Side-chain swaps in a nanobody modelled against a Turicibacter phosphatase-domain protein

The target was a tyrosine specific protein phosphatases domain-containing protein from Turicibacter, possibly a single domain of it, with the sequence: MEIKIMSQQEAQNWSYDQWMGVALLISILGTHSKIPTFYKNPRIIEKISLTFDDIQTVQENHTLLSEEHCLQIRDFVLEHAEEVECIVIHCYTGVSRAAAIAFAICHLLNLDDTWIWVSERYYPNKYCVHKLNRVLNLGLTEQDIQSRYQYKEKKHQLS

The starting nanobody (VHH), numbered sequentially along the chain like the target, had the sequence: QVQLQESGGGLVQAGGSLRLSCAASGSTVSTHRVTWYRQAPGKQREWVATMRKSGKPHYASSVEGRFTLSRDNAKNTVYLQMNSLKPEDTAVYYCNLRRGLQGYWGQGTQVTVSS

A model of the two together, with the target as the first chain:
Amino acid sequence: MEIKIMSQQEAQNWSYDQWMGVALLISILGTHSKIPTFYKNPRIIEKISLTFDDIQTVQENHTLLSEEHCLQIRDFVLEHAEEVECIVIHCYTGVSRAAAIAFAICHLLNLDDTWIWVSERYYPNKYCVHKLNRVLNLGLTEQDIQSRYQYKEKKHQLS
Amino acid sequence: QVQLQESGGGLVQAGGSLRLSCAASGSTVSTHRVTWYRQAPGKQREWVATMRKSGKPHYASSVEGRFTLSRDNAKNTVYLQMNSLKPEDTAVYYCNLRRGLQGYWGQGTQVTVSS
């Protein structure tokens, strides 16, 4: 099982590719984003779209990740993941929202999440990580989460 | 112990038909996603078609309308009916069962389509 984080453009390009096996797509859109066009690749056997913004607190005309969003992701993943080789999660940049969802999916599927935290490409949205951990009962302590972000901050300072 | 046996391959003229079978023992096909792959000499293995546990099929664009998946649960077997065969369909065809991290492969069956 492979979990991949993509930008919106990477996911659009990927939808035209001919990879081996079948996949799930989780599309994360912003409240004011235009709906992207994906090729209807028959290898993408299920897709879910969710709308929430890359924010940390309530903001006017913006949407925080909700409890219902978390439950929809869980149900989608648990229903379909055992039939696929790959789950692709995208947001606009593929840095923050998609990384937080990929973190949660790793824990739902009992997969290692280290690759998200060691990579310089990702910085999971803090609000999303905490909400996913609480709502989905992923089992991380506050220290477990803080240690991951402390690693990210030290890595950025050293570069 | 899970074993998969592909069968039904052979030599056929273009425009002809073959039916491939993937028979399983030690596991149940209806609780797994079943995928057919094919590999021609000197080419990478390619996805052909997937039958989901529900029985819903998905087909590669190159075979849609010509190939049909079916399942016989009593025989614990998935079939690939291949119609209107073309020389480019020539390959070894492999069946793959998957449920979560557990995946099983057969040894393959040769399909050769002559012009």

All complexes described here were computer models, and all binding outcomes were predicted from them rather than measured.

The first mutant combined two swaps in the nanobody, H58F in CDR2 and L101F in CDR3. His58 had rested against the target's Ile45, and Leu101 against its Met1. The mutant underperformed the starting design in silico by a wide margin. It could not be placed on the target with confidence, so no new contacts could be assigned. Phenylalanine lacks the polar ring nitrogens of histidine and is bulkier than leucine, and either difference might have been responsible.

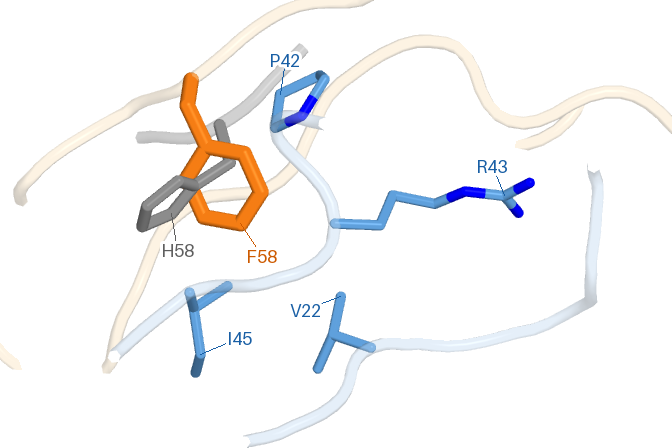
The nanobody's H58F swap, with the old side chain in gray, the new one in orange and target residues Val22, Pro42, Arg43 and Ile45 in blue. These views use one predicted model apiece and draw its polar contacts as dashes; the description keeps to bonds found in a majority of the models.

H58Y was then made alone in the starting design, again replacing the ring that lay against the target's Ile45. Predicted binding was sharply reduced, and no reliable pose emerged. Together with the phenylalanine mutant, this suggested that the site suited the compact imidazole of histidine better than a larger aromatic ring, even one bearing a hydroxyl group.

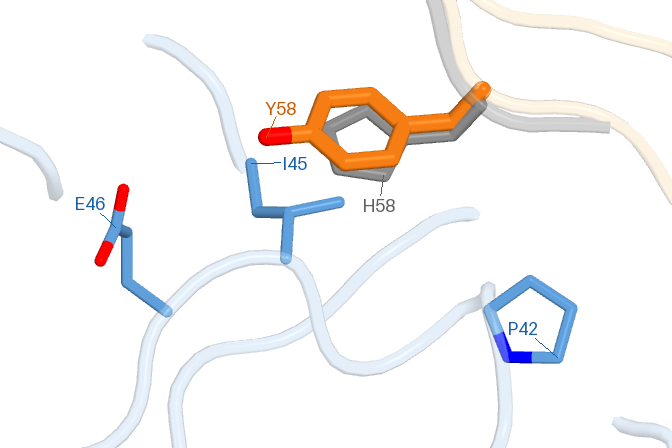
H58Y laid onto the starting design's pose, with target residues Pro42, Ile45 and Glu46.

The next mutant paired R33A in CDR1 with K53R in CDR2. Arg33 had lain against the target's Glu83, hydrogen-bonded to its backbone and formed a salt bridge with Glu85. Lys53 had formed a salt bridge with the target's Glu82 and also touched Glu83, hydrogen-bonding to it through its own backbone. The modelled interface improved, and this mutant became the working design.

Ala33 kept only the close contact with Glu83. Arg53 retained the lysine's interactions and added a salt bridge to Glu83 and a hydrogen bond to the backbone of the target's Glu79. The nanobody's Tyr37 and Arg98 now engaged Glu85, through a hydrogen bond and a salt bridge respectively. Arginine's broad guanidinium group can serve several acceptors at once, and shortening residue 33 may have left Glu85 free for other partners, but the gain could not be assigned to either swap alone.

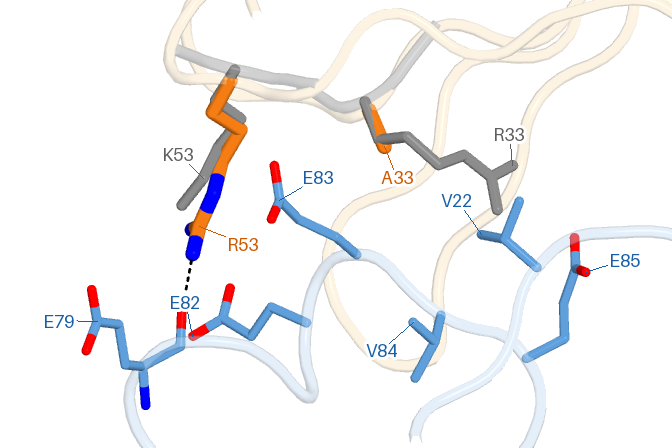
K53R and R33A, with target residues Val22, Glu79, Glu82, Glu83, Val84 and Glu85.

R53K and R98S were introduced together into this working design. Arg53 had engaged the target's Glu79, Glu82 and Glu83, while Arg98 in CDR3 had lain along Glu85 and paired with its charge. The mutant ranked far worse and yielded no dependable complex. Lysine preserved the charge at position 53, whereas serine removed both charge and reach at position 98. That made R98S the likelier cause, although the pairing left the matter open.

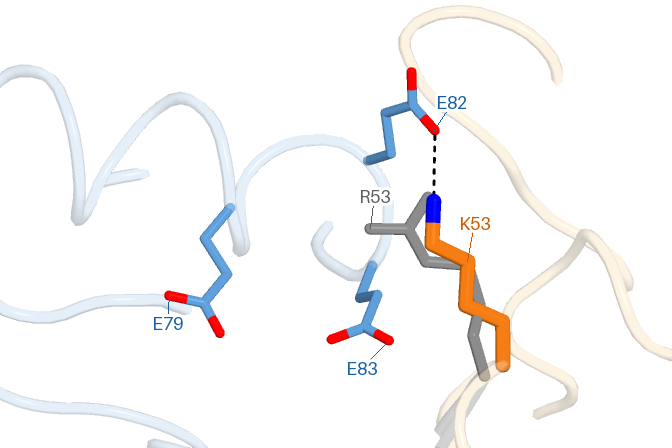
The R53K swap, with target residues Glu79, Glu82 and Glu83.

The single swap R98T tested the arginine that lay against the target's Glu85 and formed a salt bridge with it. Predicted binding fell steeply relative to the working design, and the nanobody's placement became uncertain. Threonine is short, branched and neutral, so it presumably could neither reach the glutamate nor balance its charge. Replacing Arg98 was thus enough by itself to disrupt the modelled complex.

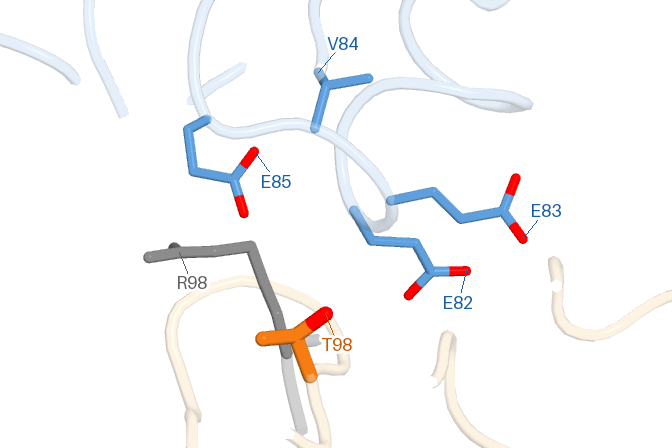
R98T, with target residues Glu82, Glu83, Val84 and Glu85.

Further along CDR3, G100I replaced a glycine whose backbone had hydrogen-bonded to the backbone of the target's Glu82. The modelled interface deteriorated. Ile100 only grazed Glu82, and although the nanobody's Leu101 came into contact with that residue, Arg53 lost its salt bridge to it. Glycine allows close backbone approaches and conformations that a branched side chain resists, so the isoleucine probably shifted the loop.

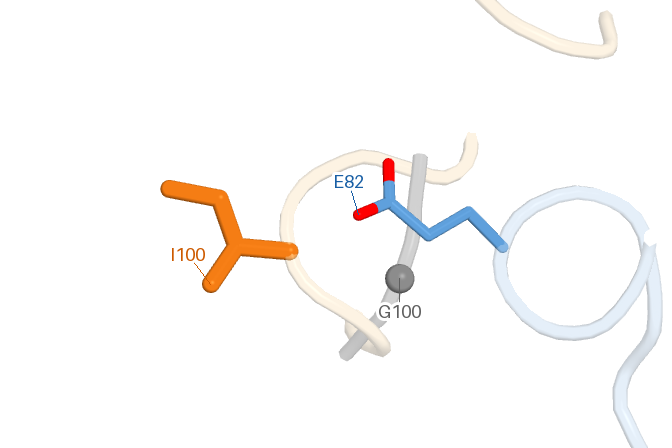
G100I, with target residue Glu82.

A33G removed the methyl group with which the nanobody's Ala33 touched the target's Glu83. This mutant underperformed the working design in silico. Gly33 was left with only marginal contact to Glu83. The methyl probably filled a small space against the glutamate, and glycine may also have loosened the local backbone. Alanine was kept.

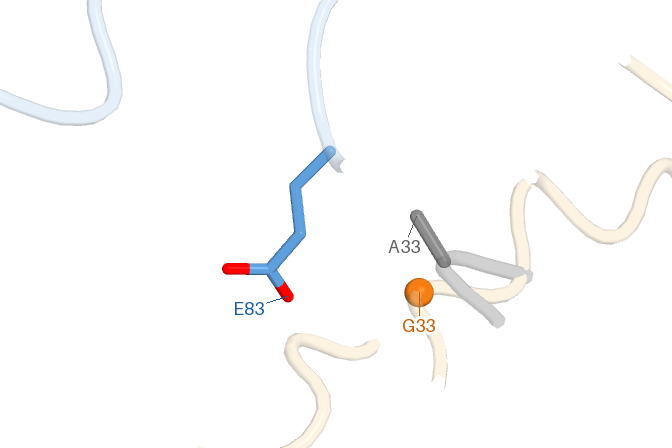
A33G, with target residue Glu83.

R53Q exchanged the arginine that hydrogen-bonded to the target's Glu79 and formed salt bridges with Glu82 and Glu83. The mutant ranked much worse, with no trustworthy pose from which to read contacts. Glutamine can donate hydrogen bonds, but it is shorter than arginine and uncharged. Polarity alone appeared insufficient beside this cluster of acidic side chains.

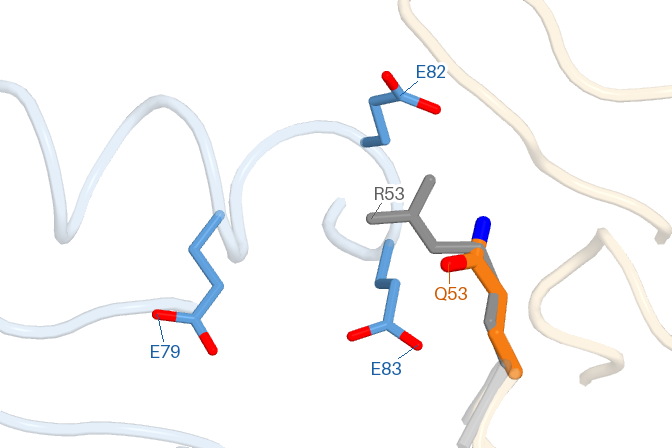
R53Q, with target residues Glu79, Glu82 and Glu83.

Another mutant combined R53L with Y59F, both in CDR2. Arg53 had made the same bonds to the target's glutamates, while Tyr59 had only brushed its Pro42. Predicted binding was greatly reduced, and the binding mode was unresolved. A hydrophobic leucine offers nothing to nearby carboxylates, which fitted the glutamine result, but a contribution from the lost tyrosine hydroxyl could not be excluded.

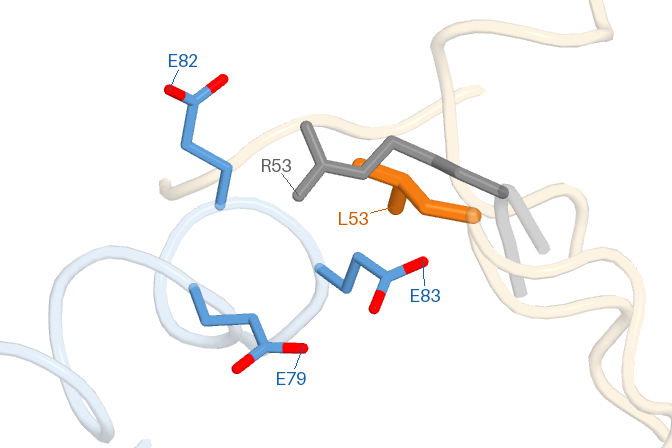
R53L laid onto the working design's pose, with target residues Glu79, Glu82 and Glu83.

T50V altered a CDR2 residue that, in the working design, made only faint contact with the target's Val22. The mutant outperformed that design in silico and replaced it, carrying forward Ala33, Val50 and Arg53. Val50 sat snugly against Val22, and the nanobody's His58 gained a hydrogen bond to the backbone of the target's Pro42. Valine has nearly the shape of threonine, with a methyl in place of the hydroxyl, so it probably matched the nonpolar neighbor better without demanding extra room.

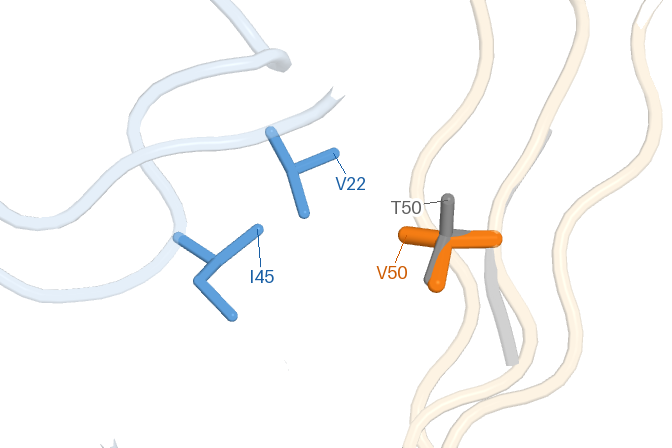
T50V, with target residues Val22 and Ile45.

R52M was made in the new working design. Arg52 in CDR2 had lain against the target's Ile45 and Glu46, formed salt bridges with Glu46 and Glu83, and hydrogen-bonded to His80 and the Ile45 backbone. Predicted binding was reduced. Met52 touched Ile45, Glu46 and Glu83 but made none of the polar bonds.

Elsewhere, the nanobody's Arg53 gained a salt bridge to Glu83, Gly100 a backbone hydrogen bond to Glu82, and Leu101 a contact with Leu111. Against these gains, Tyr37 lost the target's Gly21, Val50 lost Val22, and His58 lost its bond to Pro42. Methionine seemed able to stand in for the arginine's long stem but not for its charged tip.

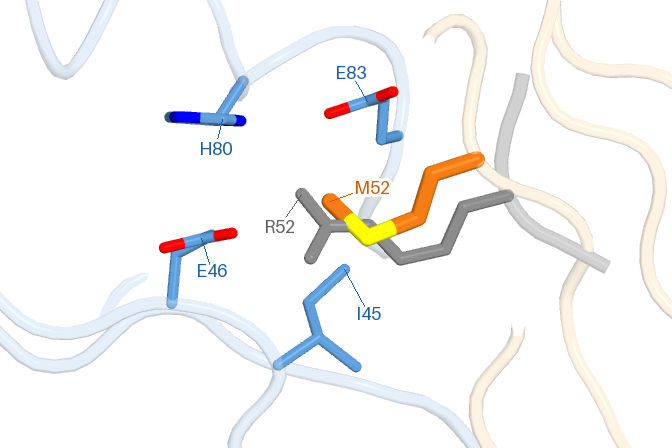
R52M, with target residues Ile45, Glu46, His80 and Glu83.

Y59S was then combined with R98T. Tyr59 had lightly touched the target's Pro42, whereas Arg98 now lay against both Val84 and Glu85, with a hydrogen bond to the Val84 backbone and a salt bridge to Glu85. The modelled interface deteriorated severely, leaving no credible pose. Because R98T alone had done the same in the previous working design, it was probably a sufficient explanation, and little could be inferred about Ser59.

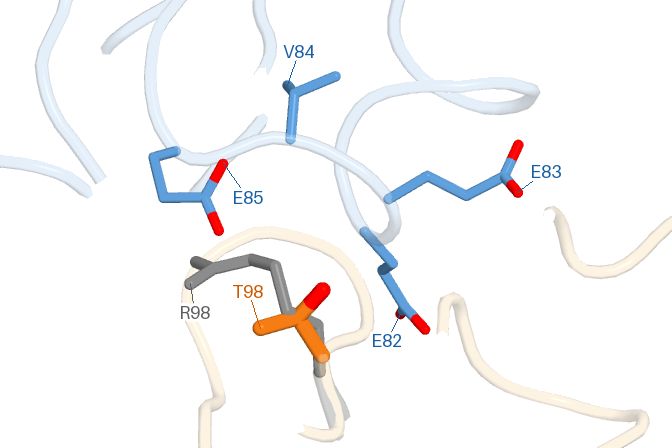
R98T laid onto the working design's pose, with target residues Glu82, Glu83, Val84 and Glu85.

R52Q and R98A were also examined as a pair. Arg52 had linked the target's Ile45, Glu46, His80 and Glu83, and Arg98 had held Val84 and Glu85. The mutant ranked far below the working design and could not be positioned reliably. Both swaps withdrew positive charge from an acidic surface, and earlier single swaps had shown each position to be sensitive, so both may have contributed.

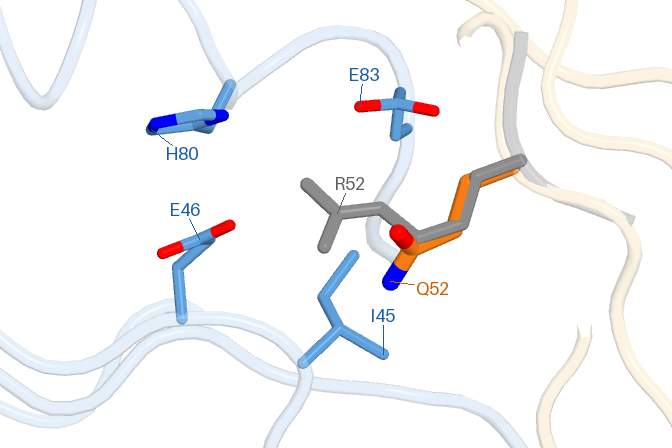
R52Q laid onto the working design's pose, with target residues Ile45, Glu46, His80 and Glu83.

R53K was next made on its own. In this working design, Arg53 made no salt bridges, but it touched the target's Glu83, bonded to it through its own backbone, and hydrogen-bonded to the backbone of Glu79. Predicted binding was essentially unchanged, and arginine was retained. Lys53 preserved the interactions with Glu83 and lost the bond to Glu79, which therefore seemed dispensable. A long, positively charged side chain of either kind appeared adequate. This pointed further toward R98S as the problem in the earlier R53K and R98S mutant, although the background differed.

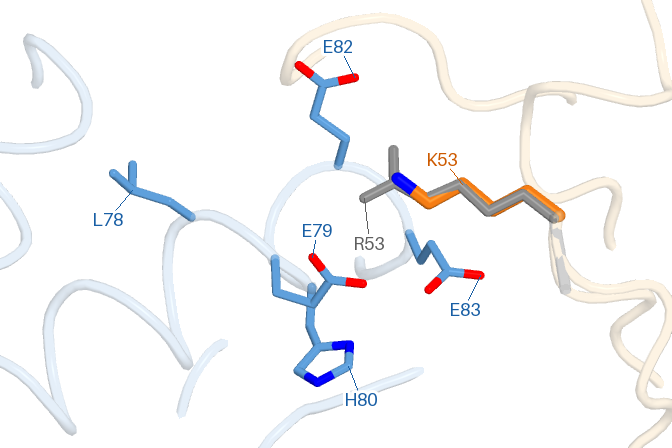
R53K, with target residues Leu78, Glu79, His80, Glu82 and Glu83.

A further mutant joined R52S with Y59K. Arg52 had bonded to the target's Ile45, Glu46, His80 and Glu83, and Tyr59 had lain at the fringe, just reaching Pro42. The mutant underperformed heavily in silico, and its pose was indeterminate. Serine lacks both the charge of arginine and the length that methionine had preserved, which could explain the larger loss, but the effect of Lys59 was not separated.

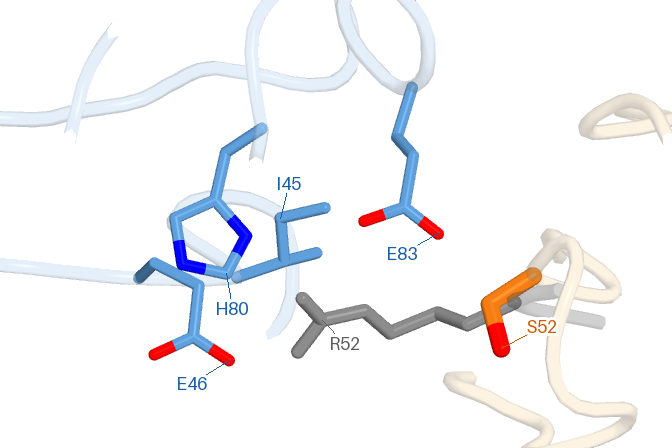
R52S, with target residues Ile45, Glu46, His80 and Glu83.

R53N replaced the arginine that contacted the target's Glu83 and the backbone of Glu79. The mutant ranked far worse than the working design. Asn53 still touched Glu83 but made neither hydrogen bond, and the framework residues Tyr37 and Trp47 both lost contact with the target's Gly21. Those distant losses suggested that the whole nanobody had shifted. Since lysine was tolerated while glutamine and asparagine were not, length and positive charge probably mattered here even without a direct salt bridge.

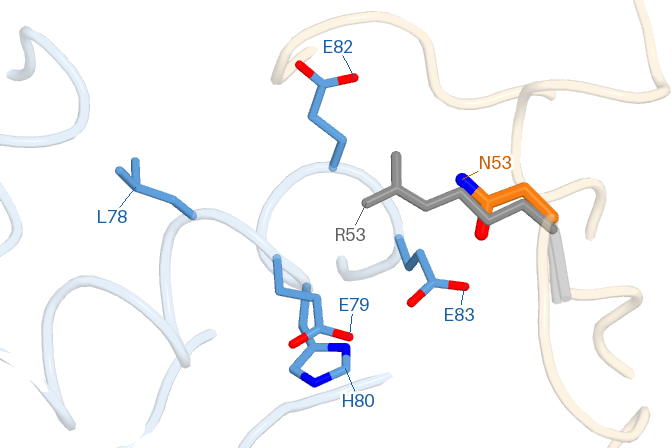
R53N, with target residues Leu78, Glu79, His80, Glu82 and Glu83.

The best design overall carried R33A, T50V and K53R. It ranked better than the starting nanobody and had a confidently modelled interface. Its sequence was: QVQLQESGGGLVQAGGSLRLSCAASGSTVSTHAVTWYRQAPGKQREWVAVMRRSGKPHYASSVEGRFTLSRDNAKNTVYLQMNSLKPEDTAVYYCNLRRGLQGYWGQGTQVTVSS

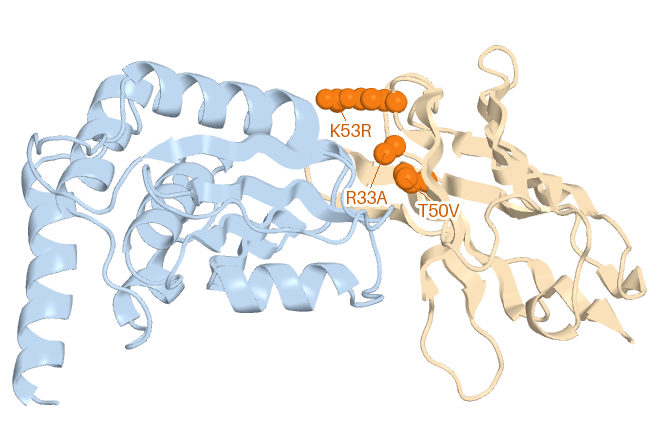
The whole final complex, with the target in pale blue, the nanobody in pale orange and the side chains that differ from the start as orange spheres.

Overall, the predictions favored long, positively charged side chains facing the target's glutamates, which lay on the Glu79 to Glu83 helix, at Glu85 in the following loop and at Glu46 in a nearby strand. They favored arginine at nanobody position 52 to span Glu46 and Glu83, arginine at 98 for Val84 and Glu85, and arginine or lysine at 53 beside Glu83. Every mutant with a neutral residue at one of these positions ranked worse.

Around those charges, the models preferred compact residues: alanine at 33 against Glu83, valine at 50 against Val22, histidine at 58 beside Pro42 and Ile45, and glycine at 100 near Glu82. Framework residues Tyr37, Arg45 and Trp47 together covered the target's Met20 to Val22, Pro42 and Arg43, but were never varied. Leu101, which touched the target's Met1 and Ala81, and the peripheral Tyr59 were changed only in pairs, so their preferences remained unsettled. Besides neutralizing positions 52, 53 or 98, the predictions argued against enlarging the ring at 58, placing a bulky branched residue at 100, or trimming position 33 to glycine.